Researcher: The target is ribosomal RNA large subunit methyltransferase H from Fibrobacter sp.

Target sequence: MAETVLNLKIIATGKMKDRSLITLVQDYIERISHDARLQVVEIRDSDPESEGRKIAELIKKDPGHTVVLSEEGRQFDSVAFSKYVTSVTGKITFVIGGPTGLSPSVKKSANLLLSLSSMTFTHEIARMLLMEQIYRAVSIIRHRSYHK

Starting binder: EEEEEDDDDYYVIEFTVELRSGRVVSYRVLIPKDEVSADEVAEEAKREADLYRAEEDEAEEDLRRR

Here is the predicted structure of the unmutated complex.
């Protein structure tokens, strides 16, 4: 169980501008990749309607278990989230929107709507938090000391 | 030389980073064609590669556009 290779994909929208957040996100992506197969797709589209259509197309083209971040989604503690990640067989695709949010059609396509908090974050901070929480979940699955 | 491998409406920057463990992370960046030129995409691809490979810059540009 702890030796299962996780297959993860991230679809994120919006360009990150804050160099500190870029560095943190890159660091977490590299850490996640030591224990999981990871693909990252970033959509830099300023038109929210075309952005949503592209996300929906990418989900359809690469089907799997889709987790879409949305403020109204389900919240987990870290252990519960790690158990959820472990429970999925095959690819897990996390979708996180940019400054304009995600279209209703993208949210409807999700197997799970995930909320990190009832508070609102900028898209750059939310992306960093998602990466950290994924890494924490992977660390719990691998019984590493990161989560205490 | 560089061939733009496009989605219908998007330029695609594609590159990979190999970790010391041998595991590879693949990145794809999609940029709408009506927001940038091909030259701007090439420059952006170079910046992205530099961010991920600051010390070990590869001579061949990973500008696979699909």
């Amino acid at each position: 169980m702890a030796e299962t290779v996780l297959n993860l994909k991230i679809i994120a929208t919006g360009k990150m501008k804050d160099r500190s957040l870029i560095t943190l996100v890159q660091d977490y992506i590299e850490r996640i990749s030591h224990d999981a197969r990871l693909q990252v797709v970033e959509i830099r589209d300023s038109d929210p309607e075309s952005e949503g259509r592209k996300i929906a197309e990418l989900i359809k083209k690469d089907p799997g278990h889709t987790v879409v971040l949305s403020e109204e989604g389900r919240q987990f503690d870290s252990v519960a989230f790690s158990k959820y990640v472990t429970s999925v067989t095959g690819k897990i695709t996390f979708v996180i929107g940019g400054p304009t949010g995600l279209s209703p059609s993208v949210k409807k396509s999700a197997n799970l709507l995930l909320s990190l908090s009832s508070m609102t974050f900028t898209h750059e901070i939310a992306r960093m938090l998602l990466m950290e929480q994924i890494y924490r979940a992977v660390s719990i699955i691998r019984h590493r000391s990161y989560h205490k | 030389e560089e061939e733009e491998e496009d989605d219908d409406d998007y330029y695609v920057i594609e590159f990979t980073v190999e970790l010391r463990s041998g595991r590879v992370v693949s990145y794809r960046v999609l940029i709408p064609k009506d927001e940038v030129s091909a030259d701007e995409v090439a420059e952006e691809a170079k910046r992205e590669a530099d961010l991920y490979r600051a010390e070990e810059d590869e001579a061949e540009e990973d500008l696979r556009r699909r």

Modeller: All structures and binding outcomes here come from prediction, not measurement.

Researcher: The first trial is D6E+L19Y. The binder's Asp6 has no lasting target contact, and its Leu19 rests against target Glu30.

Modeller: Predicted binding is stronger, making this the incumbent. Tyr19 keeps that contact and hydrogen-bonds to target Gln26, while binder Ser21 gains a hydrogen bond to Glu30. With Glu6 making no steady contact, the likelier contributor is tyrosine, whose ring and hydroxyl suit a polar helix surface.

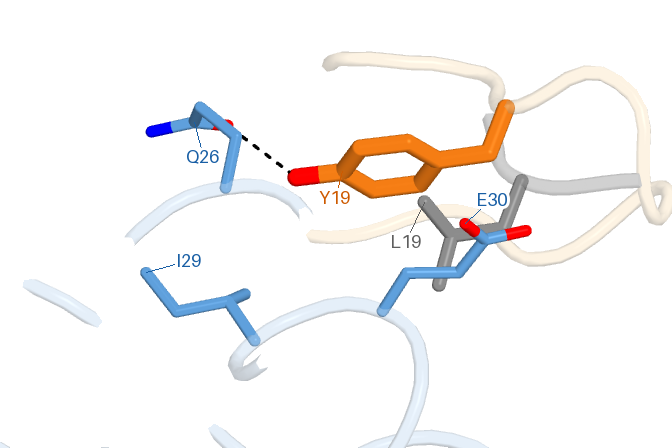
L19Y near target Gln26, Ile29 and Glu30, with the old binder overlaid on the new pose, the old side chain gray, the new orange and target residues blue. The close-ups each come from a single predicted structure, whose polar contacts are dashed; a bond that most other predictions lack is treated as absent in the text.

Researcher: What about R28M+V29Q? Arg28 pairs its backbone with target Val40 and Glu42, and Val29 touches target Arg44.

Modeller: Predicted binding is far weaker, with no reliable placement of the binder. Losing valine, a good strand former, may unsettle the binder's second strand, which pairs with the target.

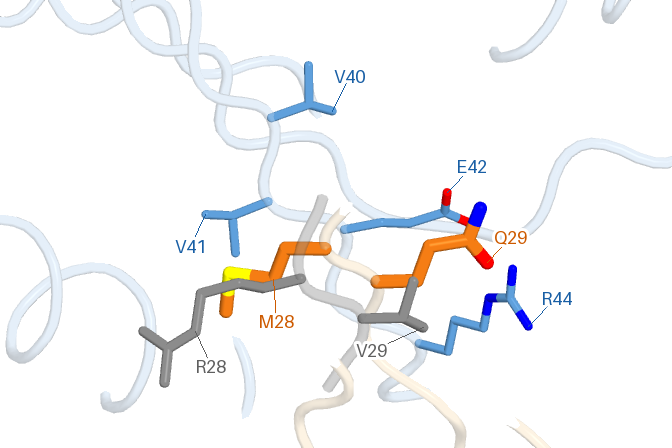
R28M+V29Q overlaid on the earlier pose, beside target Val40, Val41, Glu42 and Arg44.

Researcher: Next is E3A+Y19S+Y27S+E35S. On the target, Glu3 grazes Lys61, both tyrosines hydrogen-bond to Gln26, Tyr27 also lies against Ile29 and Val40, and Glu35 hydrogen-bonds to Ser46.

Modeller: This is predicted to weaken binding greatly, leaving no dependable pose. Removing two interface rings is a plausible cause, though the mutations can't be separated.

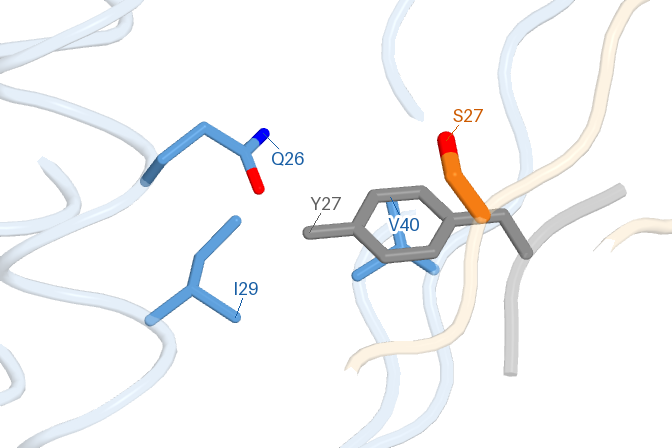
Y27S overlaid on the earlier pose, with target Gln26, Ile29 and Val40.

Researcher: And I31F+E35Q? Ile31 leans on target Arg44, and Glu35 sits near the like charge of target Asp45.

Modeller: Predicted binding is essentially unchanged, so the incumbent stays. Phe31 still meets Arg44, and Gln35 hydrogen-bonds to target Asp45 and Ser46. Relieving the repulsion brings no net gain in this pair.

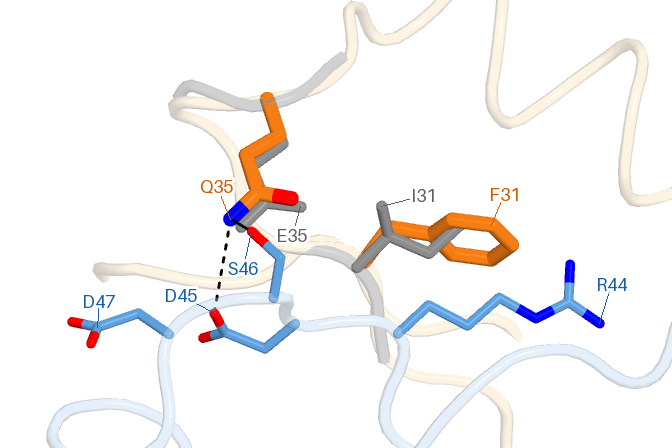
I31F+E35Q beside target Arg44, Asp45, Ser46 and Asp47.

Researcher: Y27M+P32W changes the tyrosine contacting target Gln26, Ile29 and Val40, and the proline against target Arg44 and Asp45.

Modeller: Binding is predicted to be much weaker, and the binder's position is uncertain. Methionine lacks tyrosine's hydroxyl, and tryptophan may crowd the strand's end.

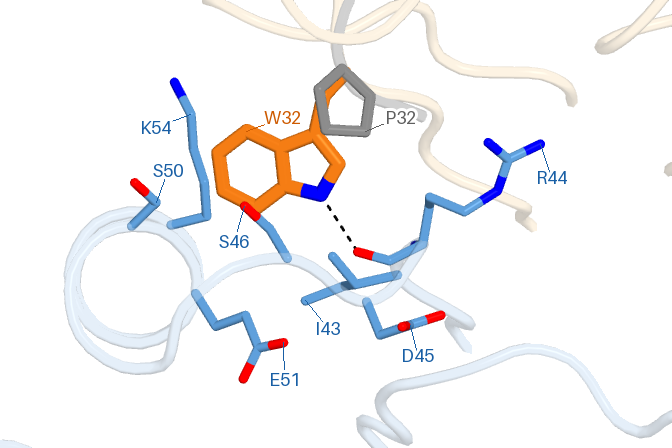
P32W among target Ile43, Arg44, Asp45, Ser46, Ser50, Glu51 and Lys54.

Researcher: How does E3R+V29A fare? Glu3 brushes target Lys61, and Val29 rests on target Arg44.

Modeller: It is predicted to weaken binding. Arg3 finds no steady partner, and Ala29 only skims target Glu42 and Arg44. Alanine probably supplies too little packing and strand support.

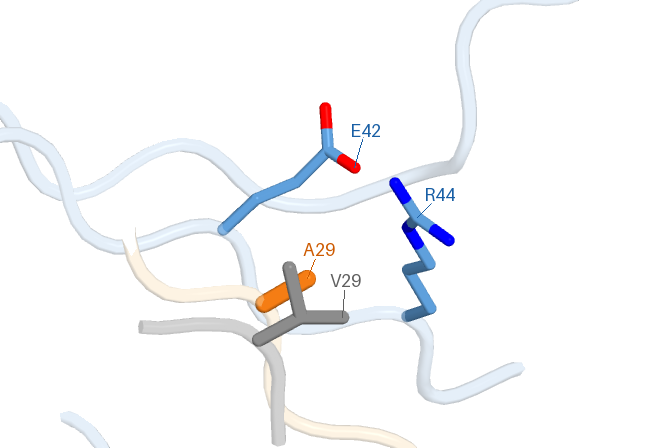
V29A near target Glu42 and Arg44.

Researcher: V25Q+V29W replaces the valines touching target Ile29 and Arg44, respectively.

Modeller: Predicted binding is far weaker, without a trustworthy pose. Every replacement of Val29 has come in a losing variant, suggesting that a compact, branched residue fits best, though polar Gln25 beside Ile29 could also hurt.

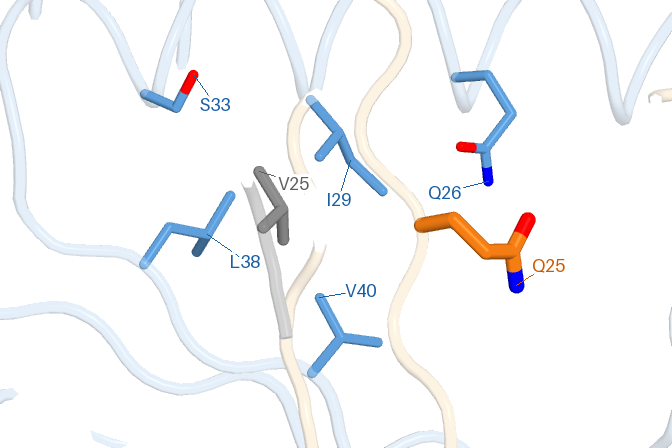
V25Q overlaid on the earlier pose, with target Gln26, Ile29, Ser33, Leu38 and Val40.

Researcher: What of E4D+A54W? Glu4 just reaches target Lys61, and Ala54 has no regular contact.

Modeller: Predicted binding stays about level, and neither is kept. Asp4 has no steady partner, while Trp54 lies against target Arg19, apparently adding little.

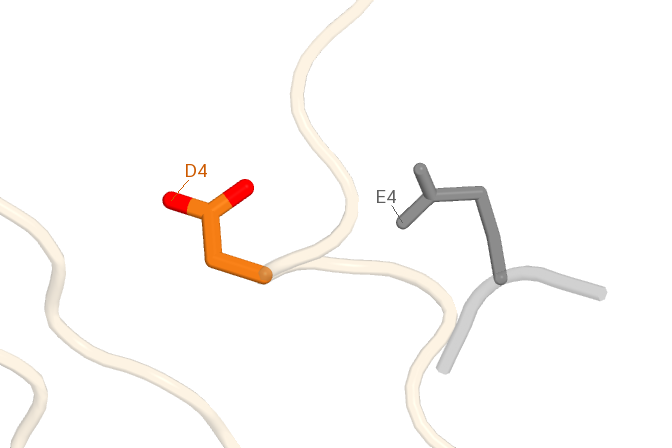
E4D, with the old binder overlaid on the new pose and no target residue near enough to draw.

Researcher: Now Y19Q+E44N. Tyr19 contacts target Gln26 and Glu30, and binder Glu44 forms salt bridges with target Lys15 and Arg44.

Modeller: The pair is predicted to weaken binding sharply, and no convincing complex emerges. Losing either the ring's packing or the charge pairing could explain it.

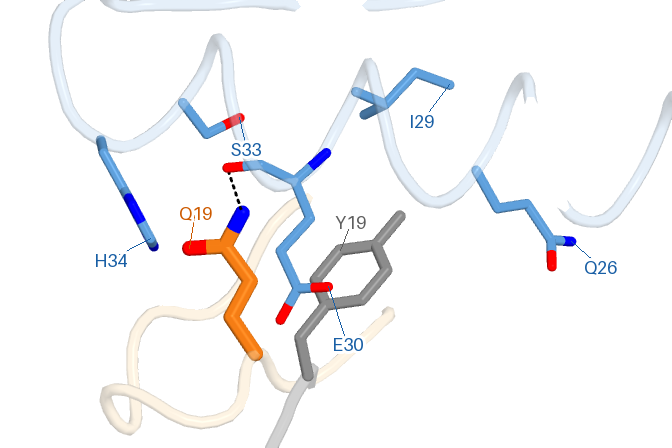
Y19Q with target Gln26, Ile29, Glu30, Ser33 and His34.

Researcher: In S26P+E56A, Ser26 pairs its backbone with target Val40, and Glu56 has no lasting contact.

Modeller: Predicted binding is stronger, and this becomes the incumbent. Pro26 retains the pairing, for which its carbonyl remains available, and packs against target Gln39. Ala56 grazes target Gln26, while binder Glu55 and Ala59 now meet target Ile22 and Thr23. Proline may stiffen the strand, and alanine may let the binder's second helix settle closer.

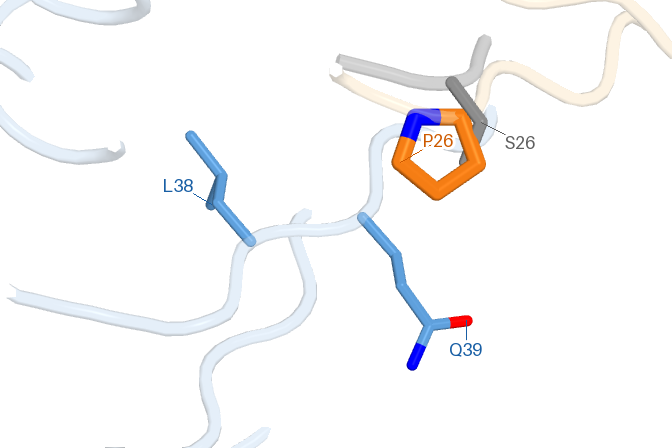
S26P beside target Leu38 and Gln39.

Researcher: Then P26R+L51I? Pro26 contacts target Gln39 and Val40, and Leu51 touches target Lys15.

Modeller: Predicted binding is weaker. Arg26 keeps the backbone pairing and hydrogen-bonds to Gln39, and Ile51 moves onto target Arg19 and Ile22. Losing proline's rigidity, or putting isoleucine in a helix, may outweigh those contacts.

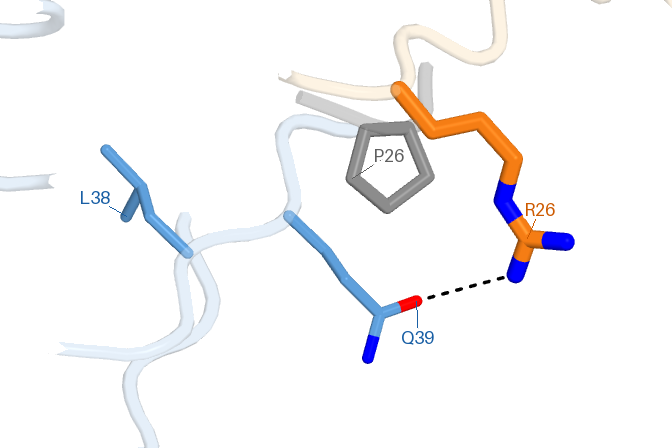
P26R beside target Leu38 and Gln39.

Researcher: Consider R28E+E35Q. Arg28 pairs with the target strand and rests on its Val41, while Glu35 now only brushes target Arg44.

Modeller: These are predicted to strengthen binding, and both join the incumbent. Glu28 preserves arginine's contacts, and Gln35 meets Arg44 and hydrogen-bonds to the backbone of target Asp45. E35Q gave no gain alongside I31F, which hints at a role for Glu28, but its contacts don't explain why.

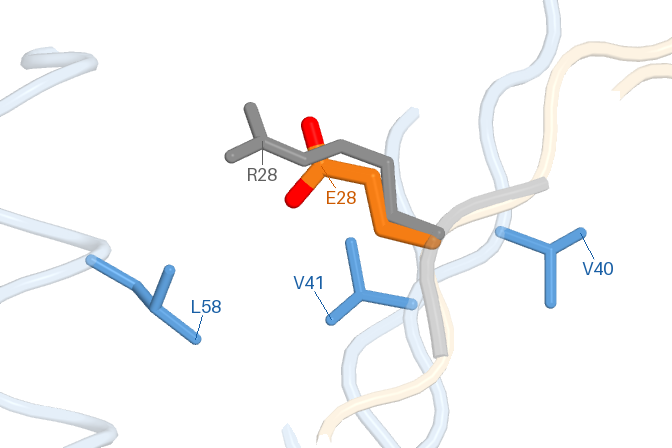
R28E with target Val40, Val41 and Leu58.

Researcher: Next comes Y27L+L30T+E48R+Y52D. On the target, Tyr27 contacts Gln26 and Val40; Leu30 pairs with the strand and nestles against Ile43, Lys54 and Leu58; Glu48 bridges to Arg44; and Tyr52 contacts Lys15 and Glu42.

Modeller: Predicted binding is much weaker, with no credible pose. Hydrophobic packing probably shrinks, while Arg48 and Asp52 would face like charges. No single mutation can be blamed.

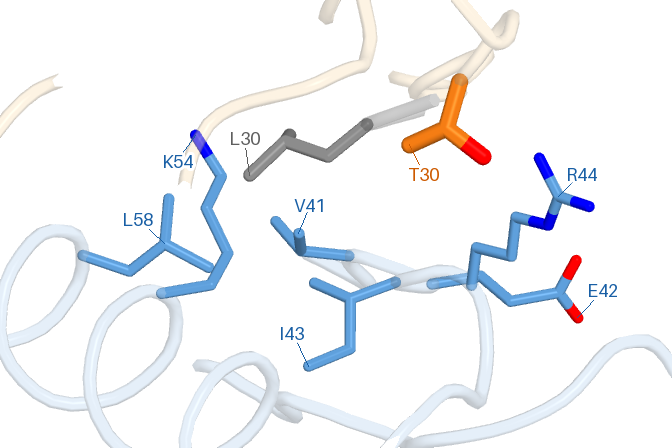
L30T among target Val41, Glu42, Ile43, Arg44, Lys54 and Leu58.

Researcher: And E6T+I13V+E60W+L63F? Of these, only Leu63 has steady contacts, with target Thr23 and Asp27.

Modeller: Binding is predicted to be stronger, so all four enter the incumbent. Phe63 lies against target Leu24 and Asp27, and Trp60 skims target Glu30, while Thr6 and Val13 have no regular contacts. A ring reaching hydrophobic Leu24 is a plausible reason, though it isn't isolated.

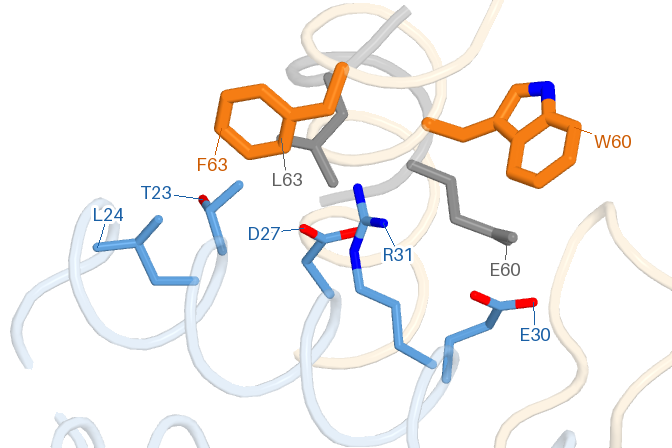
E60W and L63F with target Thr23, Leu24, Asp27, Glu30 and Arg31.

Researcher: In S21G+I31F, Ser21 hydrogen-bonds to target Glu30, and Ile31 touches target Arg44.

Modeller: The prediction is for weaker binding. Gly21 loses the hydrogen bond, while Phe31 keeps its contact. Since I31F appeared earlier in a neutral pair, the missing hydroxyl or a looser loop is the likelier cause.

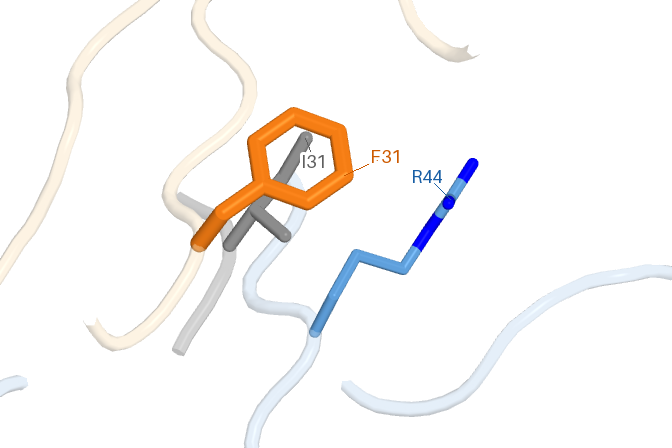
I31F beside target Arg44.

Researcher: What about R23N+E48T? Arg23 contacts target Ser33 and hydrogen-bonds to His34, and Glu48 bridges to target Arg44 near Glu42.

Modeller: Predicted binding hardly moves, and the incumbent stands. Asn23 hydrogen-bonds to Ser33 and His34, and Thr48 to Arg44. Neutral polar groups seem able to substitute, perhaps because losing the salt bridge also removes repulsion from Glu42.

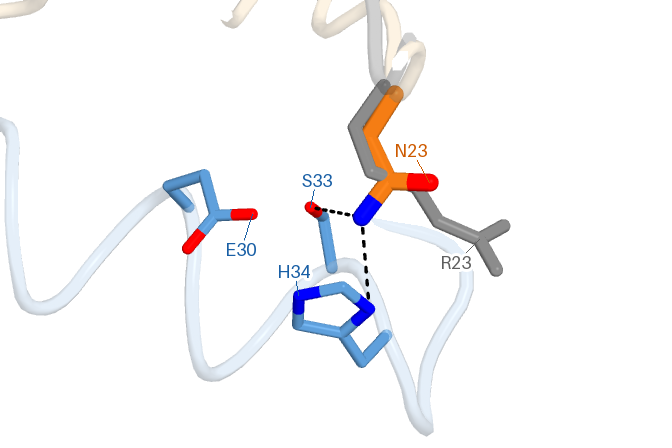
R23N with target Glu30, Ser33 and His34.

Researcher: Now Y10E+E28D+E48V+A59R. On the target, Tyr10 contacts Ile43, Ser46 and Lys54, Glu28 pairs with the strand, Glu48 bridges to Arg44, and Ala59 rests on Thr23 and Asp27.

Modeller: This is predicted to weaken binding. Glu10 gains a salt bridge to Lys54 but loses Ile43 and Ser46. Asp28 keeps the pairing, while Val48 and Arg59 only graze Arg44 and Thr23. The lost contacts probably outweigh the new bridge.

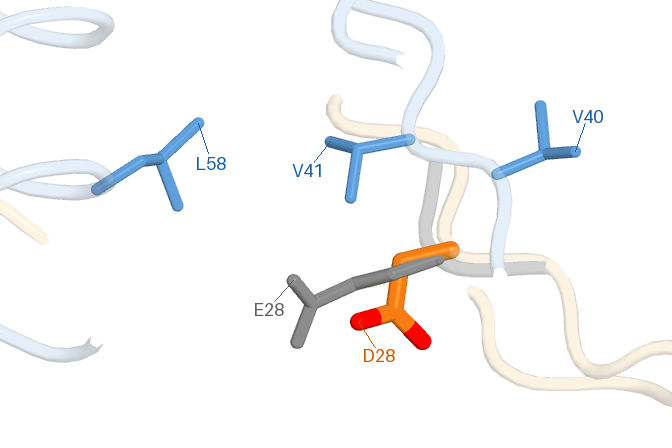
E28D with target Val40, Val41 and Leu58.

Researcher: R23Y+A59I changes the arginine against target Ser33 and His34, and the alanine against target Thr23 and Asp27.

Modeller: Predicted binding is weaker. Tyr23 keeps the packing without the His34 hydrogen bond, and Ile59 loses Thr23. Both larger residues at 59 came in losing variants, suggesting limited room between the helices.

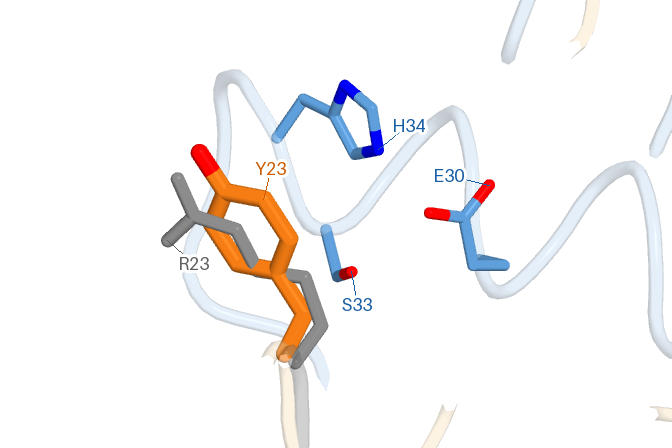
R23Y with target Glu30, Ser33 and His34.

Researcher: Which design is best overall, and what does this target want?

Modeller: The incumbent, carrying D6T+I13V+L19Y+S26P+R28E+E35Q+E56A+E60W+L63F, has far stronger predicted binding than the start.

Its sequence: EEEEETDDDYYVVEFTVEYRSGRVVPYEVLIPKDQVSADEVAEEAKREADLYRAEADEAWEDFRRR

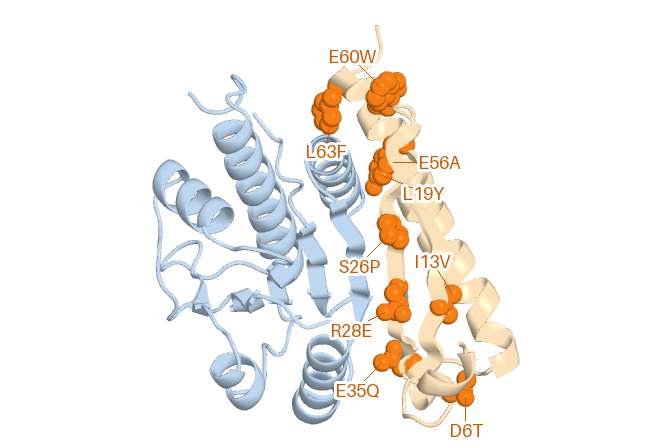
The final complex, with the target pale blue, the binder pale orange and the changed side chains as orange spheres.

Modeller: Mutations came in groups, so individual preferences are inferences. The predictions favor a binder strand whose positions 26, 28 and 30 pair with the backbone of target Val40, Glu42 and Arg44. Along it, they favor valines at 25 and 29, proline at 26, glutamate at 28 and leucine at 30, with Tyr10 nearby covering target Ile43.

Against the target helix, they favor tyrosines at binder 19 and 27 for Gln26, hydrogen-bonding side chains at 21 and 23 for Glu30 and His34, small residues at 56 and 59, and a ring at 63 reaching Leu24. Target Lys15 and Arg44 suit an acid at binder 44, with an acidic or polar residue at 48.

They disfavor removing the interface tyrosines, replacing Val29, enlarging Ala59 and placing like charges opposite target Glu42 and Arg44.